A nanobody against a MerR family transcriptional regulator

The starting design was a 126-residue nanobody set against a largely helical surface of a MerR family transcriptional regulator from Actinomycetes.

Target sequence: MRIGALSRETGVSPRLLRYYEEQGLLTSFREEGGHRRYGQDAPVVVRRIRTLLAAGLPTKVIRDVLPCASGSGEVLDACTLGHLRDRLAALEQQLTEIRTARDSLAALVAATEHAEQTAPLAGAA

Starting design: QVQLVESGGGPVEAGGSLRLSCAASGRTLNNYAMAWFRQAPGKEREFLSVLLWRDDFTSIADSVKGRFTMSRDPAKITVYLQMNGLKPEDTAVYYCAAGRLTITWNDESPSSYSDWGQGTQVTVSS

The predicted pose of the binder on its target:
């Protein structure tokens, strides 16, 4: 398919599609007449690139893992596991930090509510 | 959200140059795109350029290619638009925008950018 059809199918601008190609993430070939064409799997590859970008992977990491990728773009091959595990571990650490902050705040709310019930206005001393 | 403050606009003679700055704060930009748009009176916002923060990729709209360039200073968390060979038709309010690289993000669409500066006026006299 030509770049216009790929752009329409994926919702990605031709400028960004050319960027993906320049970065080695998306490949094209020339047909007779010199027109640039993309294979029938190009929409899947574009979706895969966008999924990895949304997950926070840098462009150069995406380049390293894409040759291993297969399927519909939601499932990746085992050769990507090191990169995915590293990113997952980073996200899990962030979740742990958020959970710790939430638990600390919940404890402060509970303690403050208890102190209101025992406020000095009721003091008998 | 990302706080954006533009500067560097003003009057300039045709053929002259300006550098616009947009300082960002409030969040880490690792998964953000930064963009410049402009809006002339009575016209829709026009995409000018995009920068992907994580890998410093930049791209310029065809209408201003060769005259405008986009860059960043990561230490100051600032993006720039260098505008050379300015023409009266470049007169507009110039906006800096930031948006997350979501699965549906589109580099040229204003709706893909959640954070906008207040704009800086560029006026090019003949």
């Amino acid at each position: 398919m030509r770049i216009g059809a790929l752009s329409r199918e994926t919702g990605v601008s031709p400028r960004l599609l050319r960027y993906y190609e320049e970065q080695g993430l998306l490949t094209s070939f020339r047909e007779e007449g010199g027109h640039r064409r993309y294979g029938q799997d190009a929409p899947v590859v574009v979706r895969r690139i966008r999924t990895l970008l949304a997950a926070g992977l840098p462009t150069k990491v995406i380049r390293d893992v894409l040759p291993c990728a297969s399927g519909s773009g939601e499932v990746l091959d085992a050769c990507t596991l090191g990169h995915l595990r590293d990113r997952l571990a980073a996200l899990e650490q962030q979740l742990t930090e958020i959970r710790t902050a939430r638990d600390s705040l919940a404890a402060l709310v509970a303690a403050t509510e208890h102190a209101e019930q025992t406020a000095p206005l009721a003091g008998a001393a | 959200q990302v706080q954006l403050v533009e500067s560097g606009g003003g009057p300039v003679e045709a053929g002259g140059s300006l550098r616009l700055s947009c300082a960002a704060s409030g969040r880490t930009l690792n998964n953000y795109a930064m963009a410049w748009f402009r809006q002339a009176p009575g016209k829709e916002r026009e995409f000018l350029s995009v920068l992907l923060w994580r890998d410093d990729f930049t791209s310029i709209a065809d209408s201003v290619k060769g005259r405008f360039t986009m860059s960043r200073d990561p230490a100051k968390i600032t993006v720039y638009l260098q505008m050379n060979g300015l023409k009266p038709e470049d007169t507009a309010v110039y906006y800096c925008a930031a948006g997350r690289l979501t699965i549906t993000w589109n580099d040229e669409s204003p709706s893909s950018y959640s954070d906008w500066g207040q704009g800086t006026q560029v006026t090019v006299s003949s």

Nothing was measured; all structures and outcomes here were computed predictions. Numbering is sequential along each chain, following no antibody scheme, and residues are the binder's unless assigned to the target.

Target Arg15 lay against framework Phe47 and CDR2 Ser59 and formed salt bridges with Asp107 and Glu108 of CDR3. Leu52, Asp55 and Phe57 of CDR2 gathered around target Tyr19. In CDR3, Trp105 rested on target Leu16, and the backbones of Ile103 and Trp105 hydrogen-bonded to target Arg50. Each variant was built on, and compared with, the best design so far, the incumbent.

1. R54I and W105M replaced a CDR2 arginine bonded to the backbone of target Leu57 and the tryptophan on target Leu16. Predicted affinity was lower than the incumbent's. No reliable pose emerged, and either the lost hydrogen bond donor or the lost ring could have been responsible.

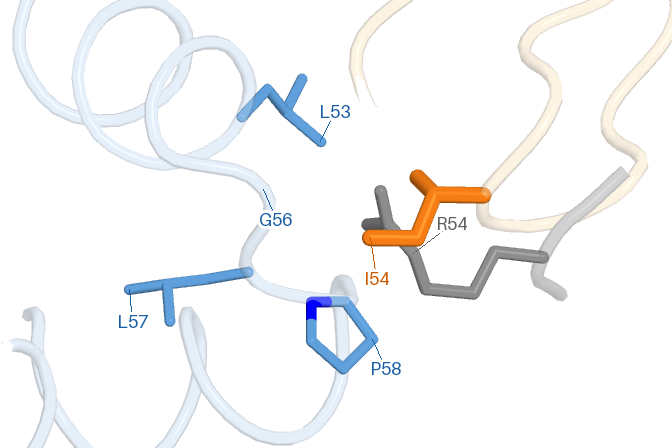
R54I near target Leu57 and Pro58, with the old side chain gray, the new one orange and target residues blue. These views use one predicted model apiece and draw its polar contacts as dashes; the text goes by what most predictions agree on, which may be fewer bonds.

2. S59N enlarged the serine that touched and hydrogen-bonded to target Arg15. The variant was predicted to bind far less avidly. It could not be placed with confidence; since asparagine can also form hydrogen bonds, size or geometry probably mattered here.

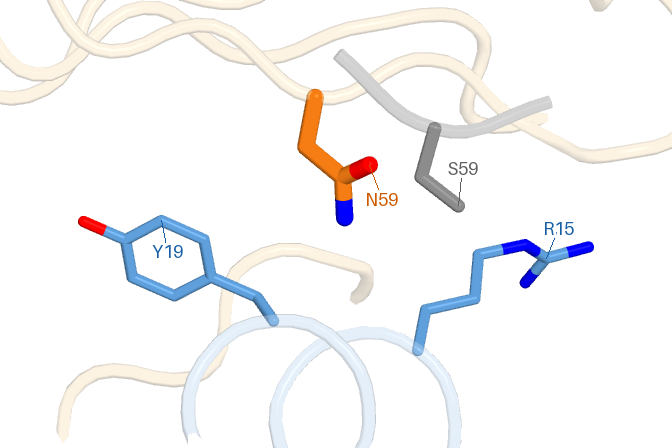
S59N beside target Arg15 and Tyr19.

3. S59E and D107E changed the same serine and the aspartate that engaged target Ser13 and Arg15. Modelled target engagement was reduced. The pose was uncertain, and extra negative charge near the arginine was apparently not enough, though neither substitution could be singled out.

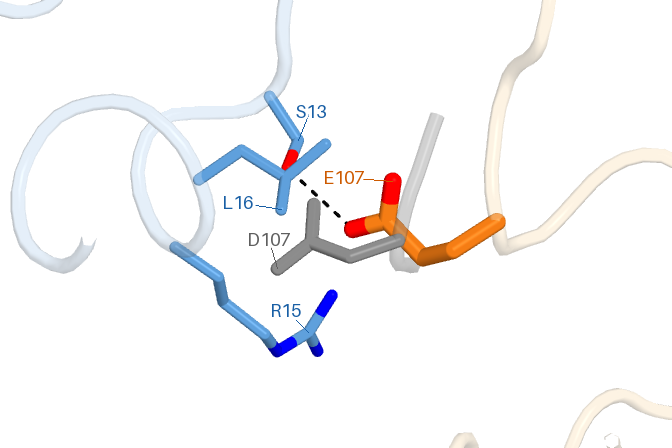
D107E beside target Ser13, Arg15 and Leu16.

4. S59R and D107L again replaced these two partners of target Arg15. The prediction was for a much worse binder. No dependable pose was found, plausibly because a positive charge had been added beside the arginine while a compensating acid was removed.

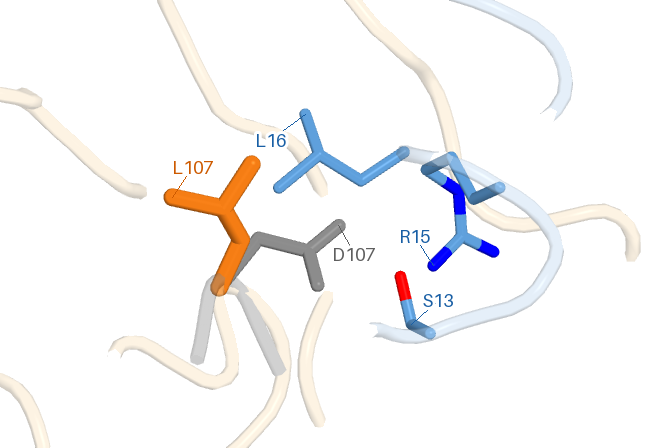
D107L laid onto the incumbent's pose, with target Ser13, Arg15 and Leu16.

5. R54Q, F57W and I103V altered residues that met the target at the Leu57 backbone, Tyr19 and Arg50, respectively. Together they appeared beneficial to predicted binding and were carried forward. Gln54 lay against target Pro58 and bonded to the backbone of target Thr59. Trp57 covered target Arg15 and Tyr19 and hydrogen-bonded to target Glu22, which a phenyl ring cannot do. Val103 kept its backbone bond, while Asn106 lost one to target Gly11. The new CDR2 contacts offered a likely explanation, but the credit belonged to the set.

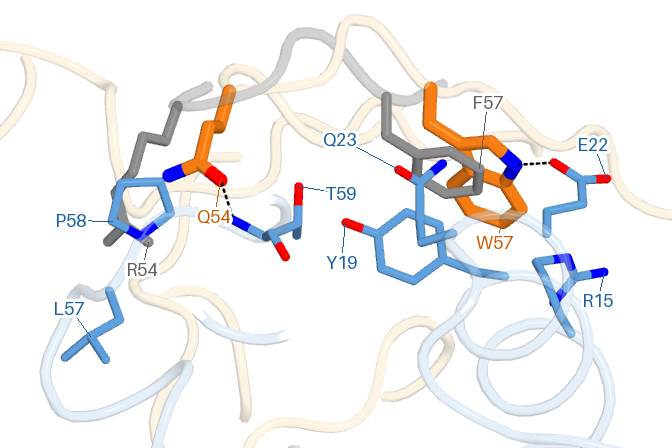
R54Q and F57W among target Arg15, Tyr19, Glu22, Pro58 and Thr59.

6. L101S shortened a CDR3 leucine that grazed target Leu53 and Ala54. Computed affinity fell below the incumbent's. Ser101 made no lasting contact and Trp105 lost its backbone bond to target Arg50, suggesting that leucine had helped to position the loop.

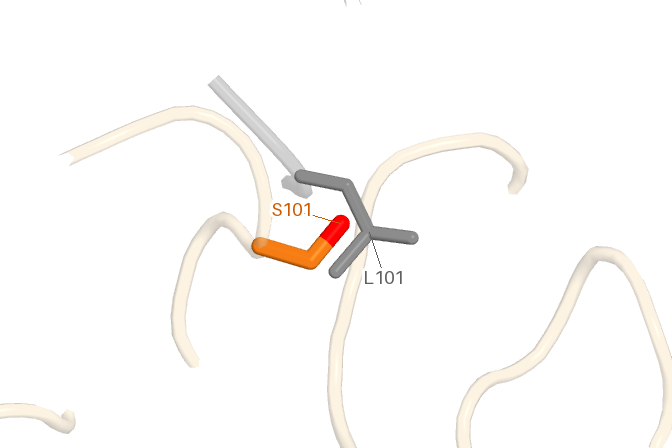
L101S, with no target residue close enough to be drawn.

7. D55P, T102R and D107G replaced an aspartate bonded to target Tyr19 and Thr59, a CDR3 threonine brushing target Arg50 and Ala54, and an acid paired with target Arg15. Far less avid binding was expected. The variant had no convincing pose, perhaps because both anchoring carboxylates were gone.

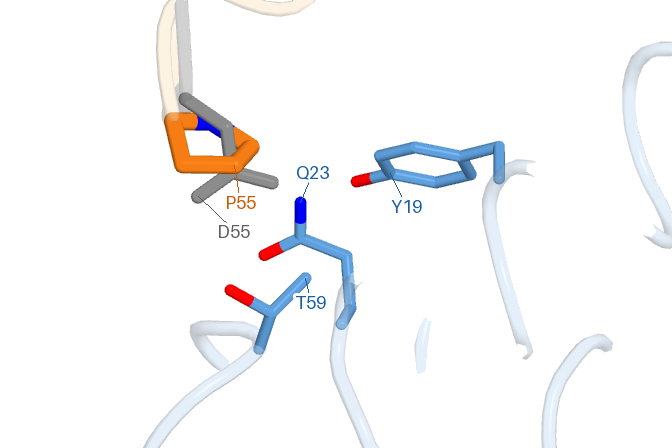
D55P laid onto the incumbent's pose, with target Tyr19, Gln23 and Thr59.

8. D107G alone removed the side chain that met target Ser13, Arg15 and Leu16. Predicted engagement was greatly reduced. Gly107 only skimmed target Ser13, and Trp105 lost its bond to target Arg50. New packing by Trp57 and Leu101 seemingly could not replace the salt bridge, hydrogen bonding and packing that had been lost.

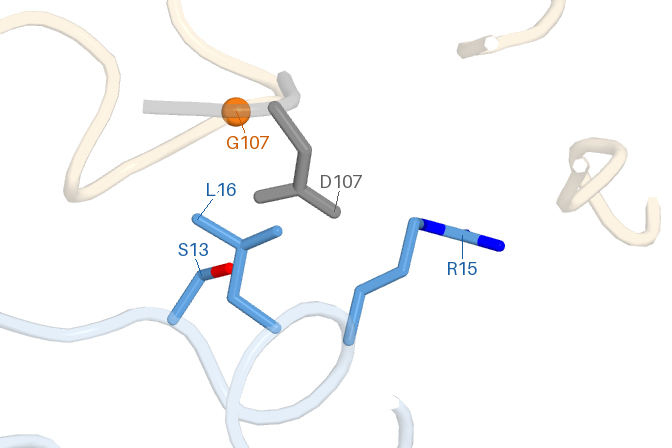
D107G beside target Ser13, Arg15 and Leu16.

9. N31R changed a CDR1 asparagine resting on target Gly56. The variant was modelled as a worse binder. Arg31 kept that contact but came close to target Arg87, making charge repulsion a likely cause.

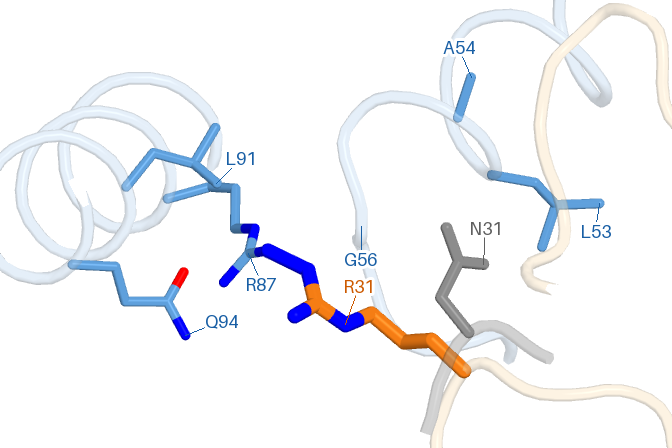
N31R with target Leu53, Gly56 and Arg87.

10. L52I and S114N replaced a leucine against target Tyr19 and a CDR3 serine without persistent target contact. The pair appeared favorable to computed binding, and the variant became the incumbent. Ile52 stayed on the tyrosine and Asn114 remained unengaged, but the pose shifted. Asp55 gained packing with target Tyr19 and Gln23, and Trp57 with target Glu22, while Gln54 left target Pro58 and the backbone bonds to target Arg50 lapsed. This exchange did not clearly explain the gain.

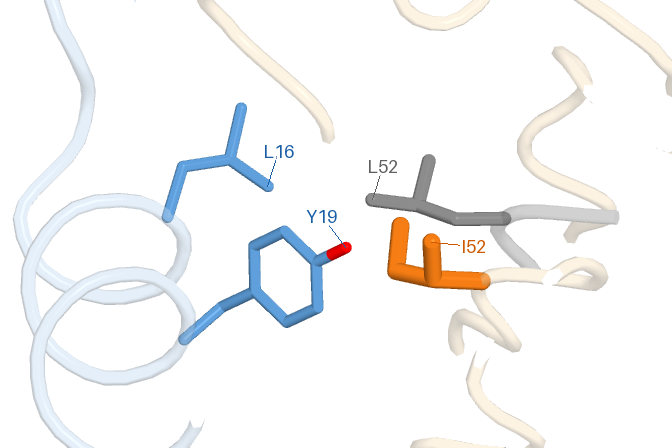
L52I beside target Leu16 and Tyr19.

11. S59R and D107E changed the serine and aspartate that held target Arg15. Predicted affinity was far lower. No reliable pose remained; as in variant 4, a bulky cation beside the target's arginine was the suspected cause.

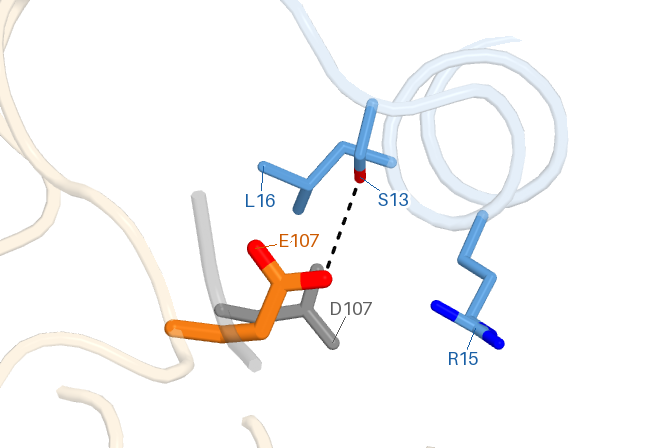
D107E with target Ser13, Arg15 and Leu16.

12. D55S and D107L removed acids bonded to target Tyr19 and Thr59 and to target Ser13 and Arg15, respectively. Engagement was computed to be reduced. Ser55 only brushed target Tyr19 and Gln23, and Leu107 kept the packing without the polar bonds. Fresh contacts from Thr104, Trp105 and Asn106 apparently did not compensate.

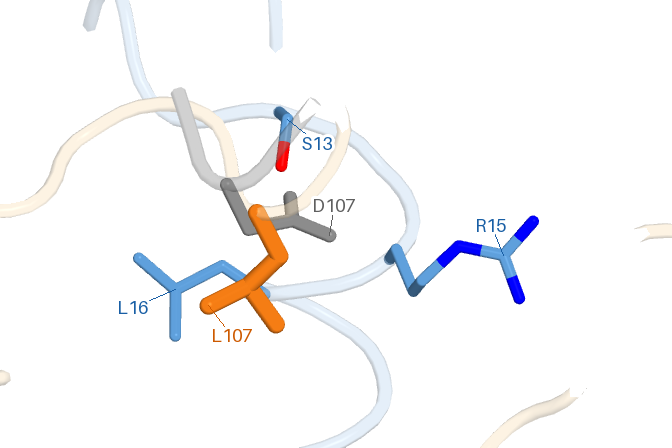
D107L beside target Ser13, Arg15 and Leu16.

13. V50G and E108G stripped away a CDR2 valine that lightly touched target Arg15 and a glutamate salt-bridged to it. A worse binder was predicted. The bridge disappeared, the pose shifted and Ser59 lost its hydrogen bond to the arginine. These losses probably outweighed the restored backbone bonds to target Arg50.

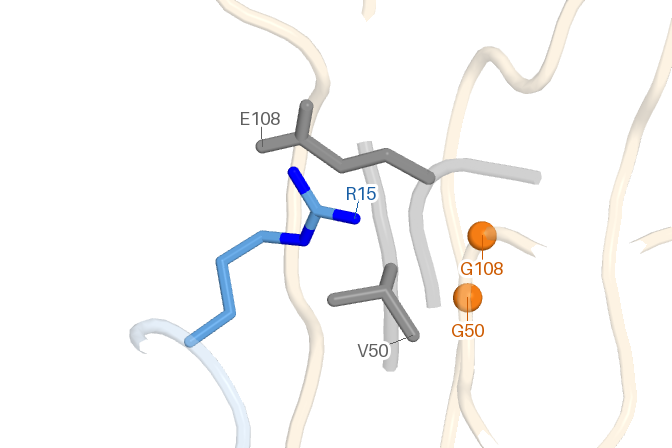
V50G and E108G around target Arg15.

14. D107E, now alone, lengthened the acid contacting target Ser13, Arg15 and Leu16. It appeared beneficial to modelled binding and was retained. Glu107 kept all those contacts, and the Val103 and Trp105 backbones regained target Arg50, although Trp57 lost its packing with target Glu22. The extra methylene may have let CDR3 satisfy both arginines. In hindsight, this pointed to position 59 as the liability in variants 3 and 11.

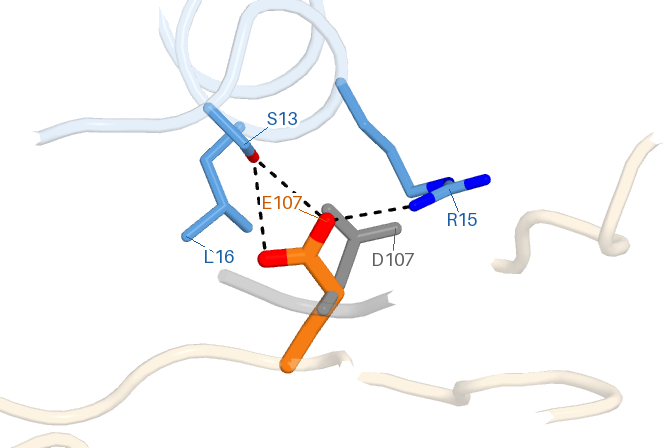
D107E among target Ser13, Arg15 and Leu16.

15. R27T and T104S changed a CDR1 arginine with no stable target contact and a CDR3 threonine grazing target Arg50. The variant was expected to bind about as well as the incumbent and was not adopted. Contacts were unchanged, consistent with both positions being peripheral.

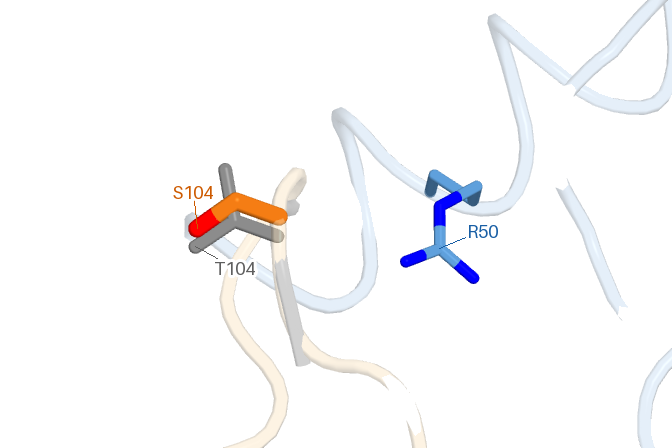
T104S beside target Arg50.

16. D55L and T102Q replaced the aspartate nestled among target Tyr19, Gln23 and Thr59 and the threonine near target Arg50 and Ala54. Predicted engagement was sharply reduced. The pose was unresolved. Leucine's inability to supply the aspartate's hydrogen bonds was a plausible reason, although position 102 may have contributed.

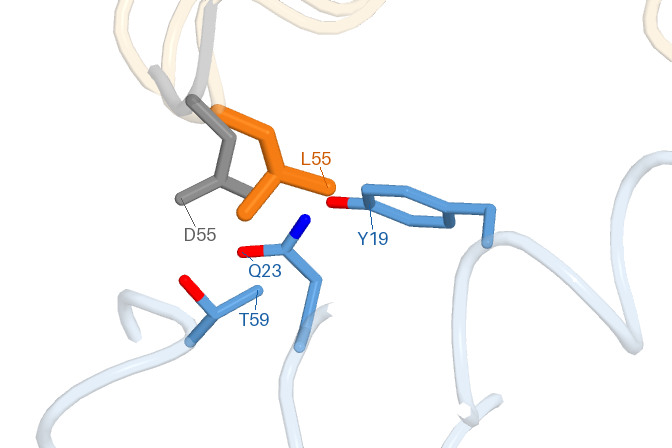
D55L laid onto the incumbent's pose, with target Tyr19, Gln23 and Thr59.

17. I52F, Q54L and V103I altered the contact with target Tyr19, the glutamine bonded to target Thr59, and the valine whose backbone met target Arg50. The prediction was for a far worse binder. No trustworthy pose emerged; crowding by phenylalanine and loss of the glutamine amide were both possible causes.

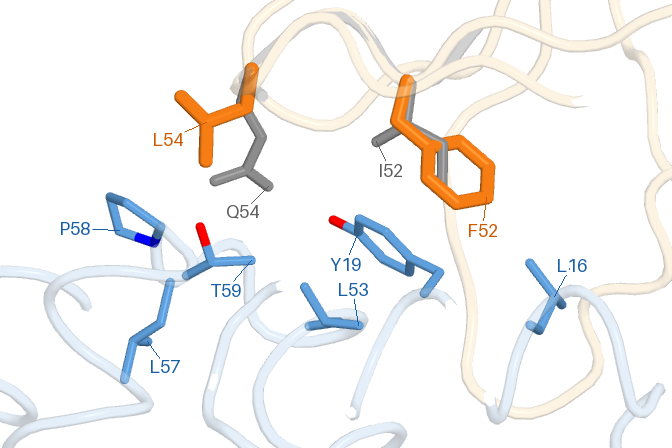
I52F and Q54L laid onto the incumbent's pose, with target Leu16, Tyr19, Pro58 and Thr59.

The best design overall was variant 14, carrying L52I, R54Q, F57W, I103V, D107E and S114N. It was predicted to bind far better than the starting design, with moderate confidence in the modelled interface.

Final design: QVQLVESGGGPVEAGGSLRLSCAASGRTLNNYAMAWFRQAPGKEREFLSVLIWQDDWTSIADSVKGRFTMSRDPAKITVYLQMNGLKPEDTAVYYCAAGRLTVTWNEESPSSYNDWGQGTQVTVSS

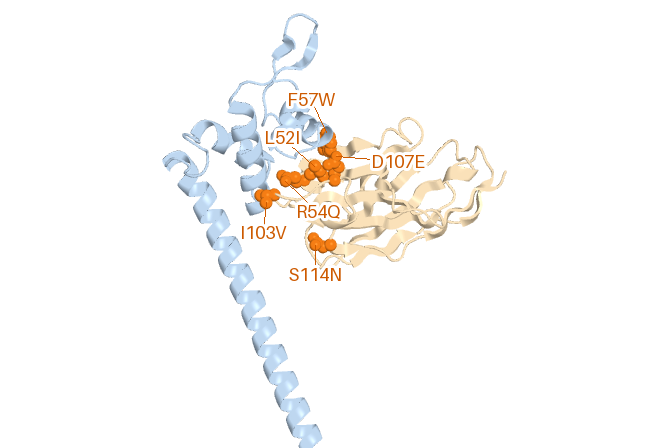
The final complex, with the target pale blue, the binder pale orange and side chains that differ from the start as orange spheres.

The predictions favored a binder that enclosed target Arg15 with acids at 107 and 108, preferably glutamate at 107, a small serine at 59, and aromatic packing from Phe47 and Trp57. Around target Tyr19 and Thr59 they favored Ile52 and Trp57 together with hydrogen-bonding Gln54 and Asp55, although these positions were only changed in combinations. In CDR3, the favored arrangement kept Leu101, set Trp105 against target Leu16 and offered the backbone at 103 and 105 to target Arg50.

The predictions disfavored every larger side chain tried at 59, loss of the acid at 107, and arginine at 31 near target Arg87. Combinations that removed the acid at 55 or 108, or put an aliphatic residue at 54, also fared worse.